Scientist: One aspartate stands out at this site: a negative charge on a strand of the target, a DUF4410 domain-containing protein from Pseudomonadota. The binder facing it is a nanobody, and the question is which changes to it help. Everything said here about binding, structures and outcomes alike, comes from computer prediction and not from experiment.

Target sequence: MSKKKMLTAIVAVGLGMGVSHAAAQTAPCELHIWPAERMNSMTTGLLGGGLLDSALHGKKDARNKAQMASALDSPTQLDLLQSLDLKTLLSLPADIQVVRHEQPLERHSMNKVKTRRSDSKAACYSELIVADVFYQKAAIYGRSLKTLFMVRDFGSDDKIDFEYKAWGGNGLKLFPPKEGEDTVAALDELGTVFKKNFEEFAKNERTAVAARPKVAAK

Starting nanobody sequence: QVQLQESGGGLVQAGGSLRLSCAASGRIGSPKVMGWYRQAPGKERELVATITRAGDTDYADSVRGRFTIARDNAKNTVYLQMNSLNPEDTAVYYCNALAWRVSGGGLRDYWGQGTQVTVSS

Modelled complex:
């Protein structure tokens, strides 16, 4: 017995029953996700930014950015996010459906646009935006990947009820690879740390929403 | 209709304990956050404790170490264990849930009607 027949029967039933069954098929909650447009690399050498330091790090930063763009391209960022239990990490409804957007949002508009970034009409609607992916190294202290995320939970009347934007950041042991080193392992590390950065962000987001000020409902 | 039903309030002597419960019913998904707020006569409502769906907790400084919040996600129920009560804990205690409706309403706060806690000296 086909579910199409049951669905058709529900829709075709008289006015009273049709109203009940139409309400029961309200669209599920949606989480819309976007990847980052921006990839950055900053390396500071032992010379602390002098002329020789600038020359050496300009080429290295360009190569790092190219490798990051390859290893964490838009589909990969979205796949990595979807490999995580987003509903648990962000305390979202169990029936949440993830809607992915391959085209990044412009980073400069992130704080200014207060309306939905998609055309969705779902009444239960949230957004997760990867705003920036940033490699950083200081000379003797270490290498890290930092990722800027933003979550926006929309309330009634299409207004943002809660918004949280913060960095997750964790160290790197393999990236960037030196000549002769295992490039595949170094690029795989970027994906692993990207997920770790999101888990860190998500924990902080949950703490922030729990601590948010309440406006008196009465 | 979404309803929050508090129980467990009452009169207790200073130093005593109470356990509040609040169950959310109706067409509501598992709340993003549940919590307890209180309002003493002549005062503004204040945060007592919150707990996220993942179990992250936060407490007002005035109750930290004396009160413990817990939740049962399967039952959409939050609890507040209140120990070492003193007269300054006397207030109406309100349950709060931040949640989406199952049938597609936007995120919003829901409030219970409140339960009186009175701590005698």
């Amino acid at each position: 017995m086909s579910k199409k027949k049951m669905l058709t029967a529900i829709v075709a039933v008289g006015l009273g029953m049709g109203v009940s069954h139409a309400a029961a098929q309200t669209a599920p909650c949606e989480l819309h996700i976007w990847p980052a447009e921006r990839m950055n690399s900053m390396t500071t050498g032992l010379l602390g930014g002098g002329l020789l330091d600038s020359a050496l790090h300009g080429k290295k930063d360009a190569r790092n950015k190219a490798q990051m763009a390859s290893a964490l391209d838009s589909p990969t960022q979205l796949d990595l996010l979807q490999s995580l239990d987003l509903k648990t990490l962000l305390s979202l409804p169990a029936d949440i459906q993830v809607v992915r957007h391959e085209q990044p949002l412009e980073r400069h508009s992130m704080n200014k646009v207060k309306t939905r970034r998609s055309d969705s009409k779902a009444a239960c609607y949230s957004e997760l935006i990867v705003a920036d992916v940033f490699y950083q190294k200081a000379a003797i202290y270490g290498r890290s990947l930092k990722t800027l995320f933003m979550v926006r939970d929309f309330g009634s009347d299409d207004k943002i009820d809660f918004e949280y934007k913060a960095w997750g950041g964790n160290g790197l042991k393999l990236f960037p690879p030196k000549e002769g080193e295992d490039t595949v392992a170094a690029l795989d590390e970027l994906g692993t740390v990207f997920k770790k950065n999101f888990e860190e962000f998500a924990k902080n987001e949950r703490t922030a929403v729990a601590a948010r000020p309440k406006v008196a409902a009465k | 209709q979404v309803q929050l039903q508090e129980s467990g309030g009452g009169l207790v002597q200073a130093g005593g304990s109470l356990r509040l419960s609040c169950a959310a019913s109706g067409r509501i998904g598992s709340p993003k956050v549940m919590g307890w707020y209180r309002q003493a006569p002549g005062k503004e409502r204040e945060l007592v404790a919150t707990i996220t769906r993942a179990g992250d907790t936060d407490y007002a400084d005035s109750v930290r170490g004396r009160f413990t919040i817990a939740r049962d996600n399967a039952k959409n129920t939050v609890y507040l264990q209140m120990n070492s009560l003193n007269p300054e804990d006397t207030a109406v205690y309100y349950c709060n849930a931040l949640a989406w409706r199952v049938s597609g309403g936007g995120l919003r706060d829901y409030w219970g009607q409140g339960t009186q806690v009175t701590v005698s000296s």

Both chains are numbered straight along the sequence, not by an antibody scheme, so the aspartate is target Asp153. What does the starting nanobody place around it?

Colleague: In the model, binder Lys32 in CDR1 forms a salt bridge with target Asp153 and Glu205, while Trp100 and Leu107 in CDR3 pack against Asp153. Further out, binder Asp56 in CDR2 and Asp109 in CDR3 pair with basic target residues: Lys203 and Arg206 for the first, Arg212 and Lys214 for the second.

Scientist: Start with CDR1. What does the Lys32Phe mutant do?

Colleague: Its predicted affinity is far lower, so the starting design stays. Lys32 also hydrogen-bonds to the backbone of target Leu90 and packs on Ser91 and Val209. With Phe32, the model finds no placement it can trust. Probably the loss of positive charge beside Asp153 and Glu205 matters most.

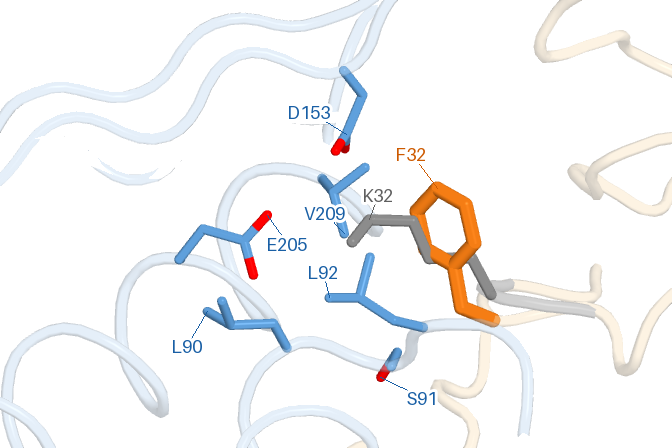
Lys32Phe laid onto the earlier design's pose, near target Leu90, Asp153, Glu205 and Val209, with the old side chain gray, the new one orange and the target's residues blue. The close-ups each come from a single predicted structure, whose polar contacts are dashed; the text goes by what most predictions agree on, which may be fewer bonds.

Scientist: In CDR2, what about Arg53Ser?

Colleague: Predicted affinity is higher, and this mutant becomes the best design so far. Arg53 packs on target Ser91 and hydrogen-bonds to the backbone of Leu92; the shorter Ser53 hydrogen-bonds to Ser91 instead. A small polar side chain may simply suit this serine better than a long charged one.

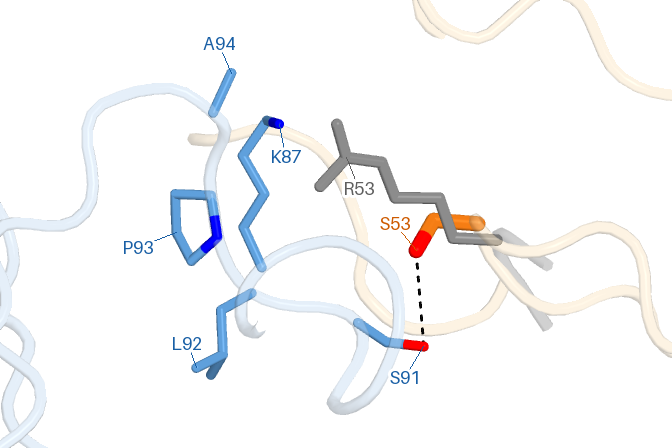
Arg53Ser beside target Ser91, Leu92 and Pro93.

Scientist: Next, a double mutant, Asp56Ser/Asp109Thr, with one mutation in CDR2 and one in CDR3.

Colleague: That one is predicted to bind far more weakly, and it is dropped. In the best design so far, Asp56 has a salt bridge with target Arg206, and Asp109 has one with Lys214. Neither Ser56 nor Thr109 gets a dependable modelled position. Both mutations remove a negative charge facing a basic residue, which is the likely trouble, but the pair can't say which loss weighs more.

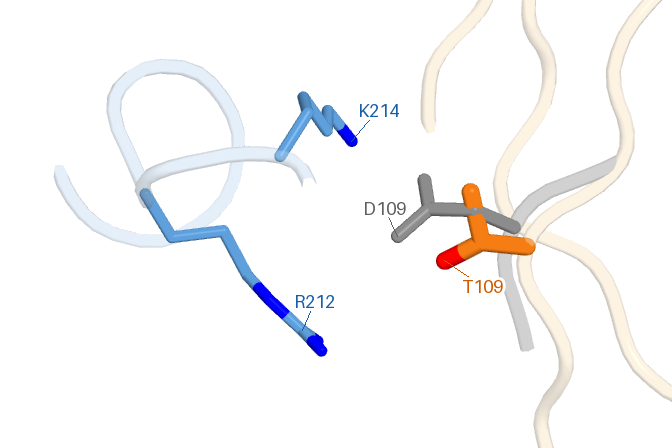
Asp109Thr laid onto the earlier design's pose, near target Arg212 and Lys214.

Scientist: And Thr52Met/Asp56Ile/Gly106Lys, which spans CDR2 and CDR3?

Colleague: Again predicted affinity is far lower, and the best design so far is kept. Thr52 only grazes target Ser91, Arg206 and Ala210, and Gly106 lies lightly against Phe154, Gly155, Ser156 and Asp161. Asp56 holds the salt bridge to Arg206. The model cannot place this mutant reliably. Losing the Asp56 charge is a plausible contributor, but nothing here separates the three mutations.

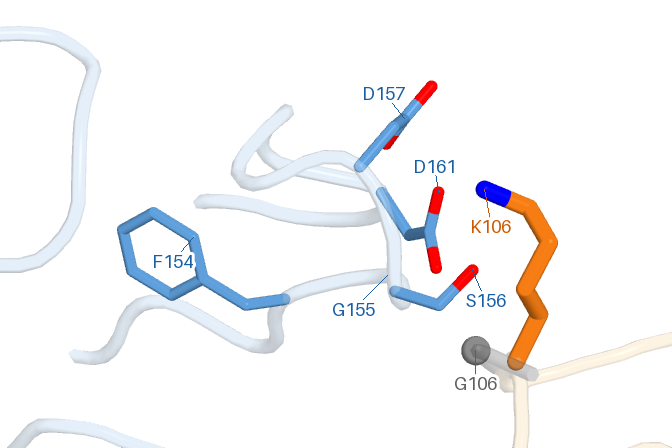
Gly106Lys laid onto the earlier design's pose, near target Phe154, Gly155, Ser156 and Asp161.

Scientist: Now a single CDR3 mutation, Ser103Arg.

Colleague: Predicted affinity hardly moves, so the mutation isn't carried forward. Ser103 has no lasting contact with the target, whereas Arg103 packs on target Gln25. That new contact seems to be worth little, perhaps because an uncharged glutamine offers arginine no charge to pair with.

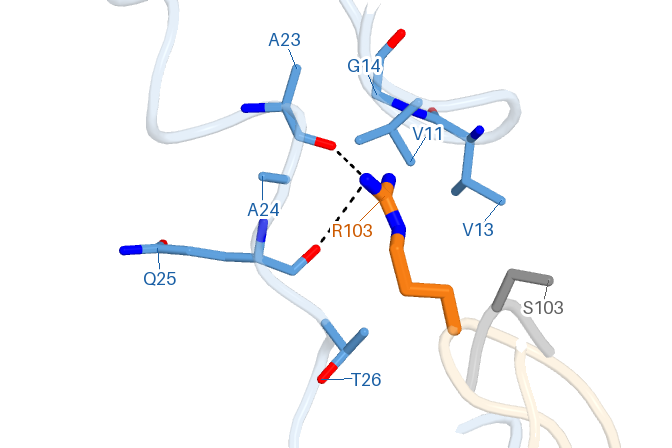
Ser103Arg in its new pose with the old binder laid on top, near target Gln25 and Thr26.

Scientist: One residue earlier in the loop, Val102Gly?

Colleague: No real change in predicted affinity, and the best design so far stands. Val102 makes no steady contact, and Gly102 merely skims target Cys29. Elsewhere, binder Arg45 now packs on target Ala217 and Thr52 on Arg206, while Trp100 stops packing on Asp153. A side chain that wasn't touching much probably costs little to remove.

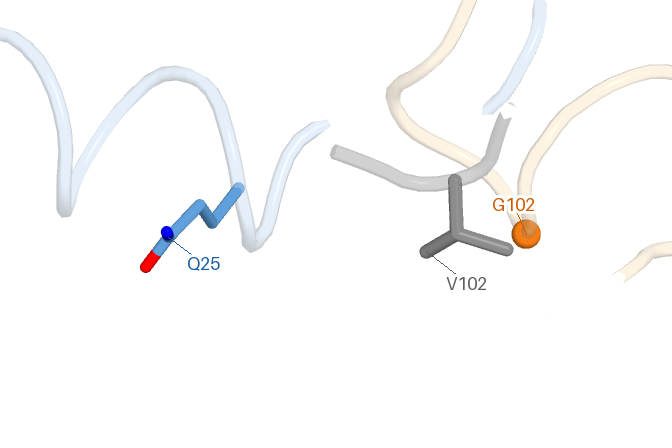
Val102Gly, with target Gln25 drawn.

Scientist: A broader CDR3 mutant, then: Trp100Met/Val102Gln/Gly105Tyr.

Colleague: Predicted affinity is about level with the best design so far, which stays in place. Trp100 packs on target Leu92, Pro93, Cys124 and Asp153; Met100 keeps only Cys124 and Asp153. Gln102 gains a hydrogen bond to Asp95, and Tyr105 lightly meets Asp161 where Gly105 had brushed Ala123 and Ser156. Around them, Lys32 swaps its Glu205 salt bridge for a hydrogen bond to the backbone of Ser91, Leu107 no longer packs on Asp153, and the backbone of Gly104 bonds to Ser156. Gains and losses may be offsetting each other.

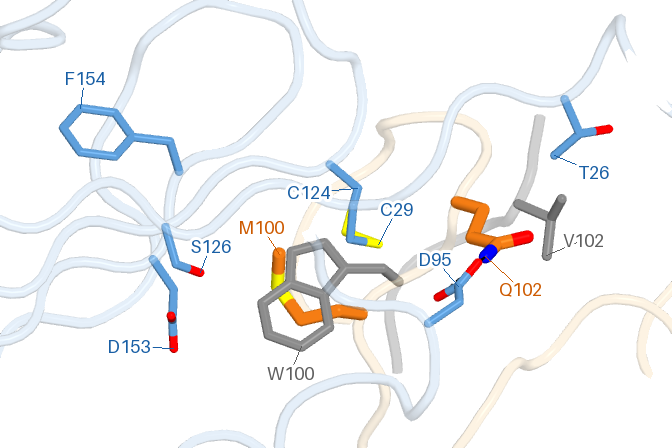
Trp100Met and Val102Gln near target Cys29, Asp95, Cys124 and Asp153.

Scientist: What of Val102Thr/Gly106Leu, both in CDR3?

Colleague: Predicted affinity is lower, and the mutant is set aside. Thr102 just touches target Thr26. Leu106 packs on Gly155 and Ser156, but the whole binder shifts in the model. Lys32 again trades its Glu205 salt bridge for the Ser91 backbone, a swap that also appeared in the previous mutant without a drop. Leucine's bulk at position 106 may force the shift, though the two mutations were not tested apart.

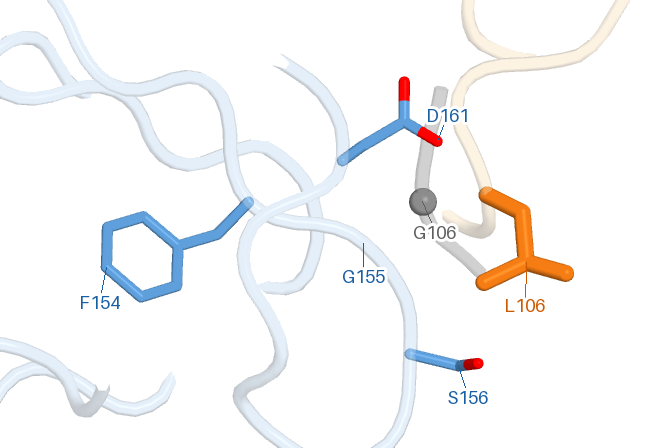
Gly106Leu near target Phe154, Gly155, Ser156 and Asp161.

Scientist: Leu107His, also in CDR3?

Colleague: This mutant is predicted to bind less well, so Leu107 remains. Leu107 packs on target Asp153 and Asp161, and its backbone hydrogen-bonds to Asp161. His107 keeps that backbone bond and the Asp153 packing but loses the packing on Asp161. The backbone of Gly104 gains a bond to Ser156, without rescuing the result. Histidine is more polar than leucine, which may make it a poorer packing residue here.

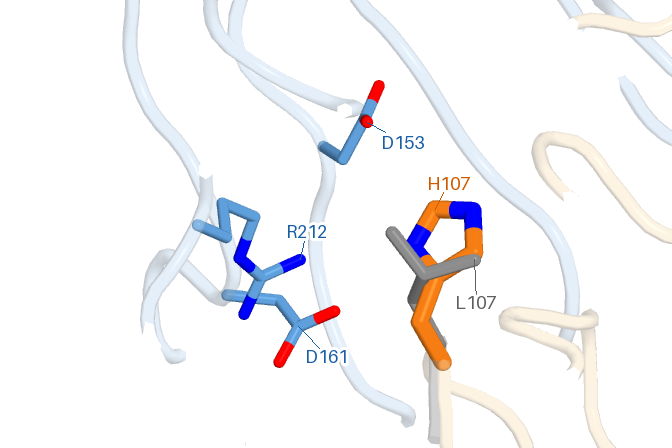
Leu107His near target Asp153, Asp161 and Arg212.

Scientist: A very small mutation next, Gly105Ala in CDR3.

Colleague: Predicted affinity is essentially unchanged, and the best design so far carries on. Gly105 brushes target Ala123 and Ser156; Ala105 brushes only Ser156. One added methyl group is probably too small to matter much.

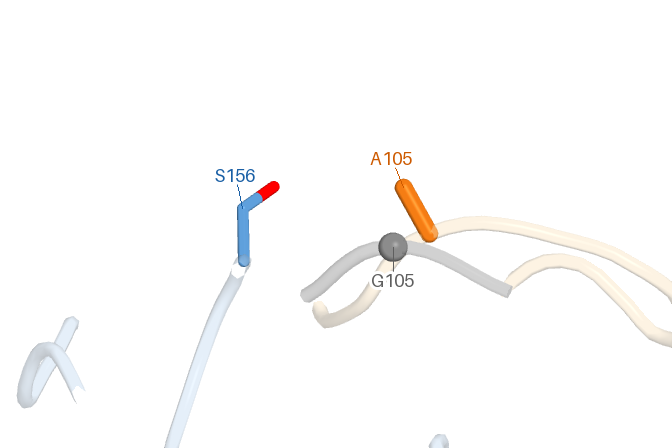
Gly105Ala beside target Ser156.

Scientist: Back to position 102, now with Val102Leu.

Colleague: Here predicted affinity is higher, and Val102Leu joins the best design so far. Leu102 reaches far enough to touch target Thr26, Cys29, Ala123 and Cys124 lightly, where Val102 had no steady contact. The backbones of Gly105 and target Ser156 also become hydrogen-bonded. The longer hydrophobic side chain probably helps by reaching this largely nonpolar patch.

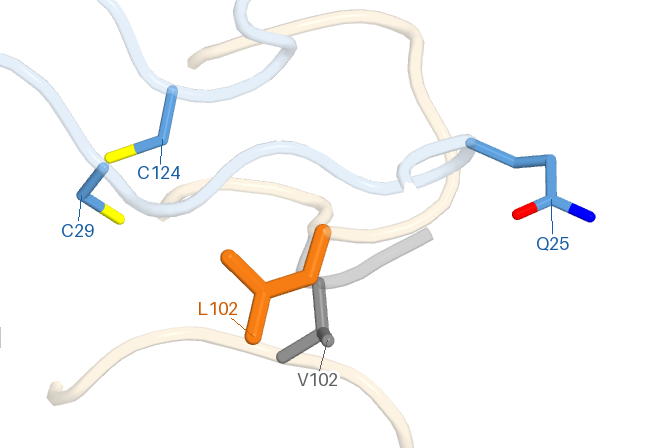
Val102Leu near target Gln25, Cys29 and Cys124.

Scientist: Then Leu98Tyr/Gly105Pro/Arg108Ser, all in CDR3?

Colleague: Higher predicted affinity again, and all three mutations are carried forward. Leu98 packs on target Arg212, while Tyr98 packs on both Val209 and Arg212. Pro105 gives up the backbone bond to Ser156 but packs on Ala123, Gly155 and Ser156. Position 108 has no steady contact before or after. Elsewhere, binder Tyr37 gains a hydrogen bond to Lys214, and the backbones of Gly106 and Leu107 gain bonds to Ala123 and Asp161. Against that, Lys32 loses its Leu90 and Glu205 bonds, and Asp56 its packing on Arg206. Larger packing surfaces at 98 and 105 may explain the gain, but the credit can't be divided.

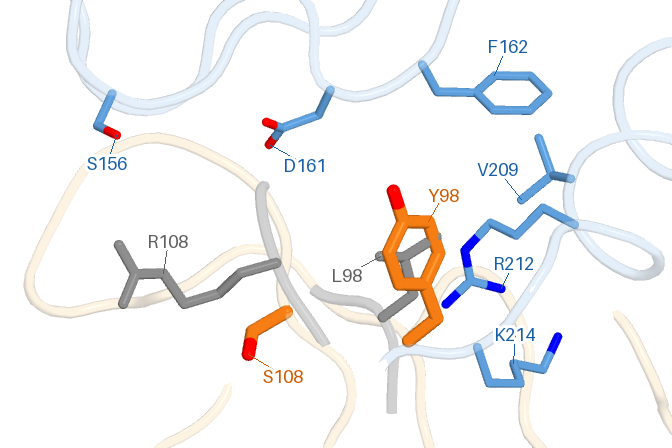
Leu98Tyr and Arg108Ser near target Val209, Arg212 and Lys214.

Scientist: What happens with Asp56Gln/Pro105Ser/Asp109Val?

Colleague: Predicted affinity is far lower, and none of it is kept. Before the change, Asp56 has salt bridges with target Lys203 and Arg206. Asp109 has one with Arg212, plus a hydrogen bond to the backbone of Val215. Pro105 packs on Ala123, Gly155 and Ser156. The mutant gets no trustworthy modelled pose. Losing both acids facing basic residues is the likeliest cause, as in the earlier double mutant, though Pro105Ser could contribute.

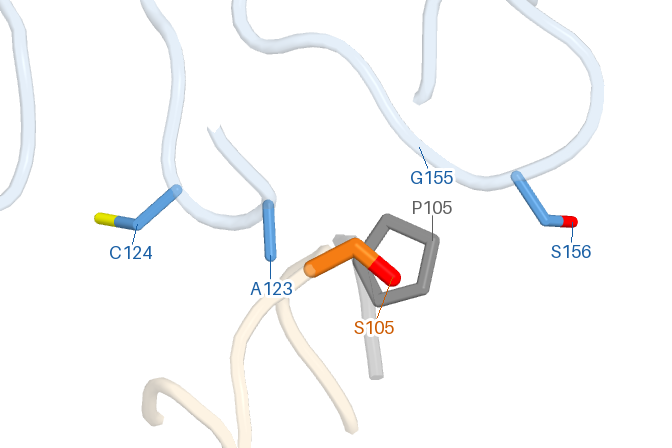
Pro105Ser laid onto the earlier design's pose, near target Ala123, Gly155 and Ser156.

Scientist: A single mutation at the new tyrosine, Tyr98Gln?

Colleague: The prediction is far lower affinity, so Tyr98 stays. It packs on target Val209 and Arg212, and with Gln98 the model settles on no reliable pose. Since leucine was workable here earlier, the site probably needs a sizeable hydrophobic side chain, which polar glutamine is not.

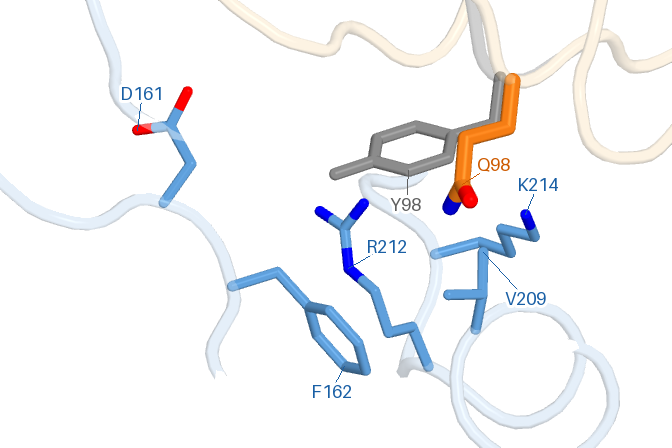
Tyr98Gln near target Val209, Arg212 and Lys214.

Scientist: Now two tyrosines together, Gly29Tyr in CDR1 and Ala54Tyr in CDR2.

Colleague: Predicted affinity is higher, and the pair enters the best design so far. Gly29 had no steady contact; Tyr29 packs on target Cys29 and Pro93 and hydrogen-bonds to Asp95. Ala54 packs on Arg206, and Tyr54 adds Thr88 and Leu89. Asp56 loses its salt bridge with Lys203. The broad aromatic side chains probably add useful packing, but their shares are unknown.

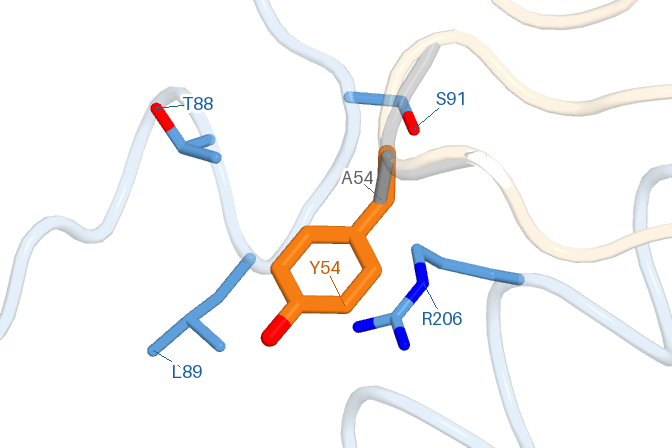
Ala54Tyr near target Thr88, Leu89 and Arg206.

Scientist: Lys32 again, this time keeping the charge: Lys32Arg?

Colleague: Lower predicted affinity, so Lys32 is retained. That is odd on contacts alone. Lys32 packs on target Ser91 and Val209 and has a salt bridge with Asp153. Arg32 keeps all of that and adds a salt bridge with Glu205 and hydrogen bonds to Ser91 and the backbone of Leu90. The visible loss is binder Ser53's hydrogen bond to Ser91. Arginine's greater size may crowd Ser53 out, but the contacts don't settle it.

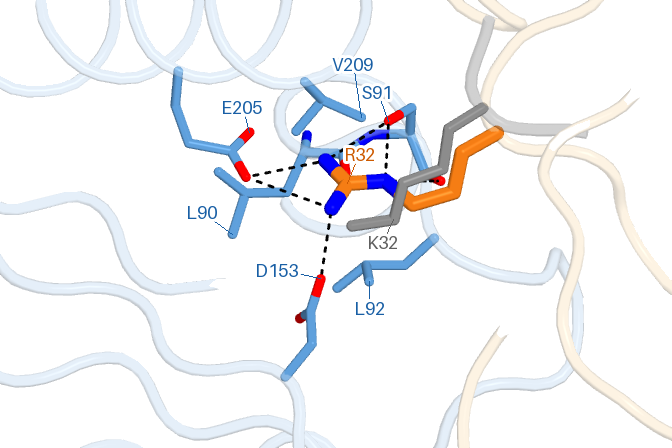
Lys32Arg near target Leu90, Ser91, Asp153 and Glu205.

Scientist: And Lys32Arg/Tyr54Ala/Ser108Gly?

Colleague: Far lower predicted affinity, and the best design so far is untouched. Arg32 makes much the same contacts as in the single mutant, and Ser53 again loses Ser91. Ala54 still packs on target Thr88 and Arg206 but not Leu89, and position 108 touches nothing steadily in either version. Lys32Arg alone already lowers the prediction; the smaller packing surface at 54 may add to the damage, though Ser108Gly is not ruled out.

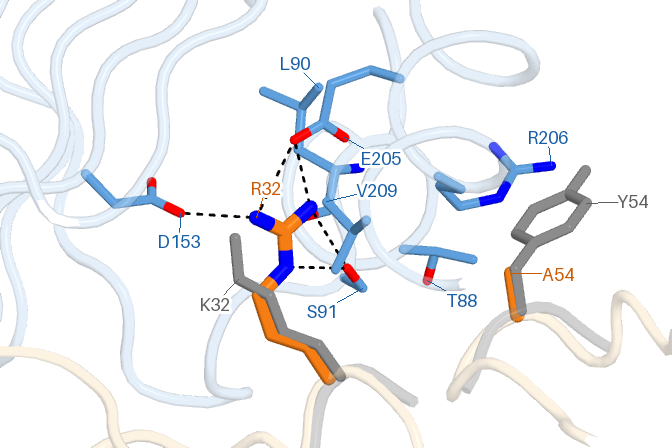
Lys32Arg and Tyr54Ala near target Thr88, Ser91, Asp153 and Arg206.

Scientist: Last, Tyr29Ser/Pro105Thr/Gly106Val, across CDR1 and CDR3.

Colleague: Predicted affinity is about the same, so the best design so far does not change. Ser29 packs only on target Pro93, losing Cys29 and the bond to Asp95. Thr105 packs on Ala123 and regains a backbone bond to Ser156, while Val106 loses the backbone bond to Ala123. Leu107 also loses its backbone bond to Asp161. In return, Lys32 bonds to the Leu90 backbone, Tyr98 to Asp161, and Trp100 packs on Leu92. These changes may roughly cancel.

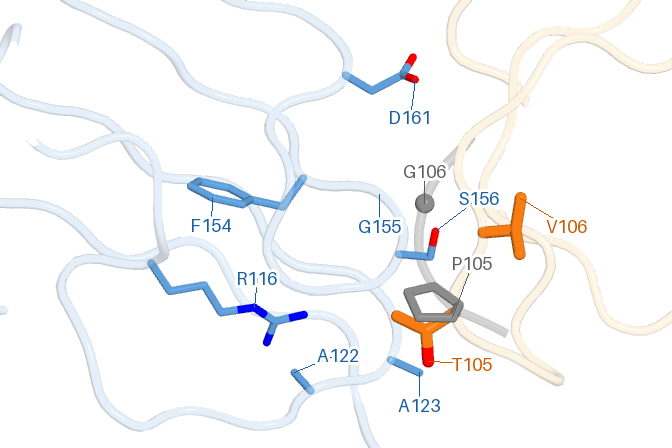
Pro105Thr and Gly106Val near target Ala123, Phe154, Gly155 and Ser156.

Scientist: So which design finishes on top?

Colleague: The one that took in Gly29Tyr/Ala54Tyr, on top of Arg53Ser, Val102Leu and Leu98Tyr/Gly105Pro/Arg108Ser. Its predicted affinity is far higher than the starting design's, and its modelled interface is confident.

Final nanobody sequence: QVQLQESGGGLVQAGGSLRLSCAASGRIYSPKVMGWYRQAPGKERELVATITSYGDTDYADSVRGRFTIARDNAKNTVYLQMNSLNPEDTAVYYCNAYAWRLSGPGLSDYWGQGTQVTVSS

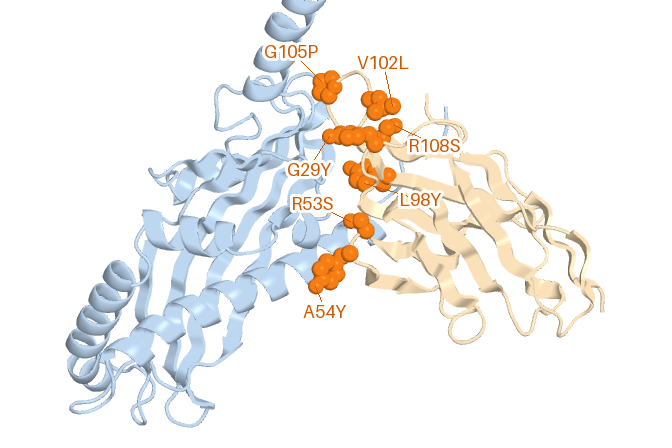
The whole final complex, target pale blue and binder pale orange, with the side chains that differ from the start as orange spheres.

Scientist: What does this target want from a binder?

Colleague: The predictions favor lysine at binder position 32, facing target Asp153: phenylalanine is far worse, and even arginine is worse. They also favor keeping the acids at 56 and 109, opposite target Arg206, Arg212 and Lys214. Every mutant that lost them fell sharply, though they were never replaced one at a time.

Scientist: And the packing positions?

Colleague: Position 98 wants a large hydrophobic side chain against target Val209 and Arg212. Leucine works, tyrosine came in with a gain, and glutamine fails badly. Leucine is favored at 107 over histidine, and at 102 over valine, while glycine at 102 matches valine. Tyrosines at 29 and 54 helped as a pair, yet serine at 29 was tolerated alongside other mutations.

Scientist: Where is there freedom, and what should be avoided?

Colleague: Serine is favored over arginine at 53, beside target Ser91. Position 103 seems indifferent to arginine, and 105 accepts alanine; proline there arrived with a gain that can't be assigned to it alone. Methionine at 100 was tolerated in a combination. Be cautious with bulk at 106: lysine and leucine appeared in weaker mutants, valine in an unchanged one, always with other mutations. Above all, avoid removing the charges that face target Asp153 and the basic residues, or putting a polar side chain at 98.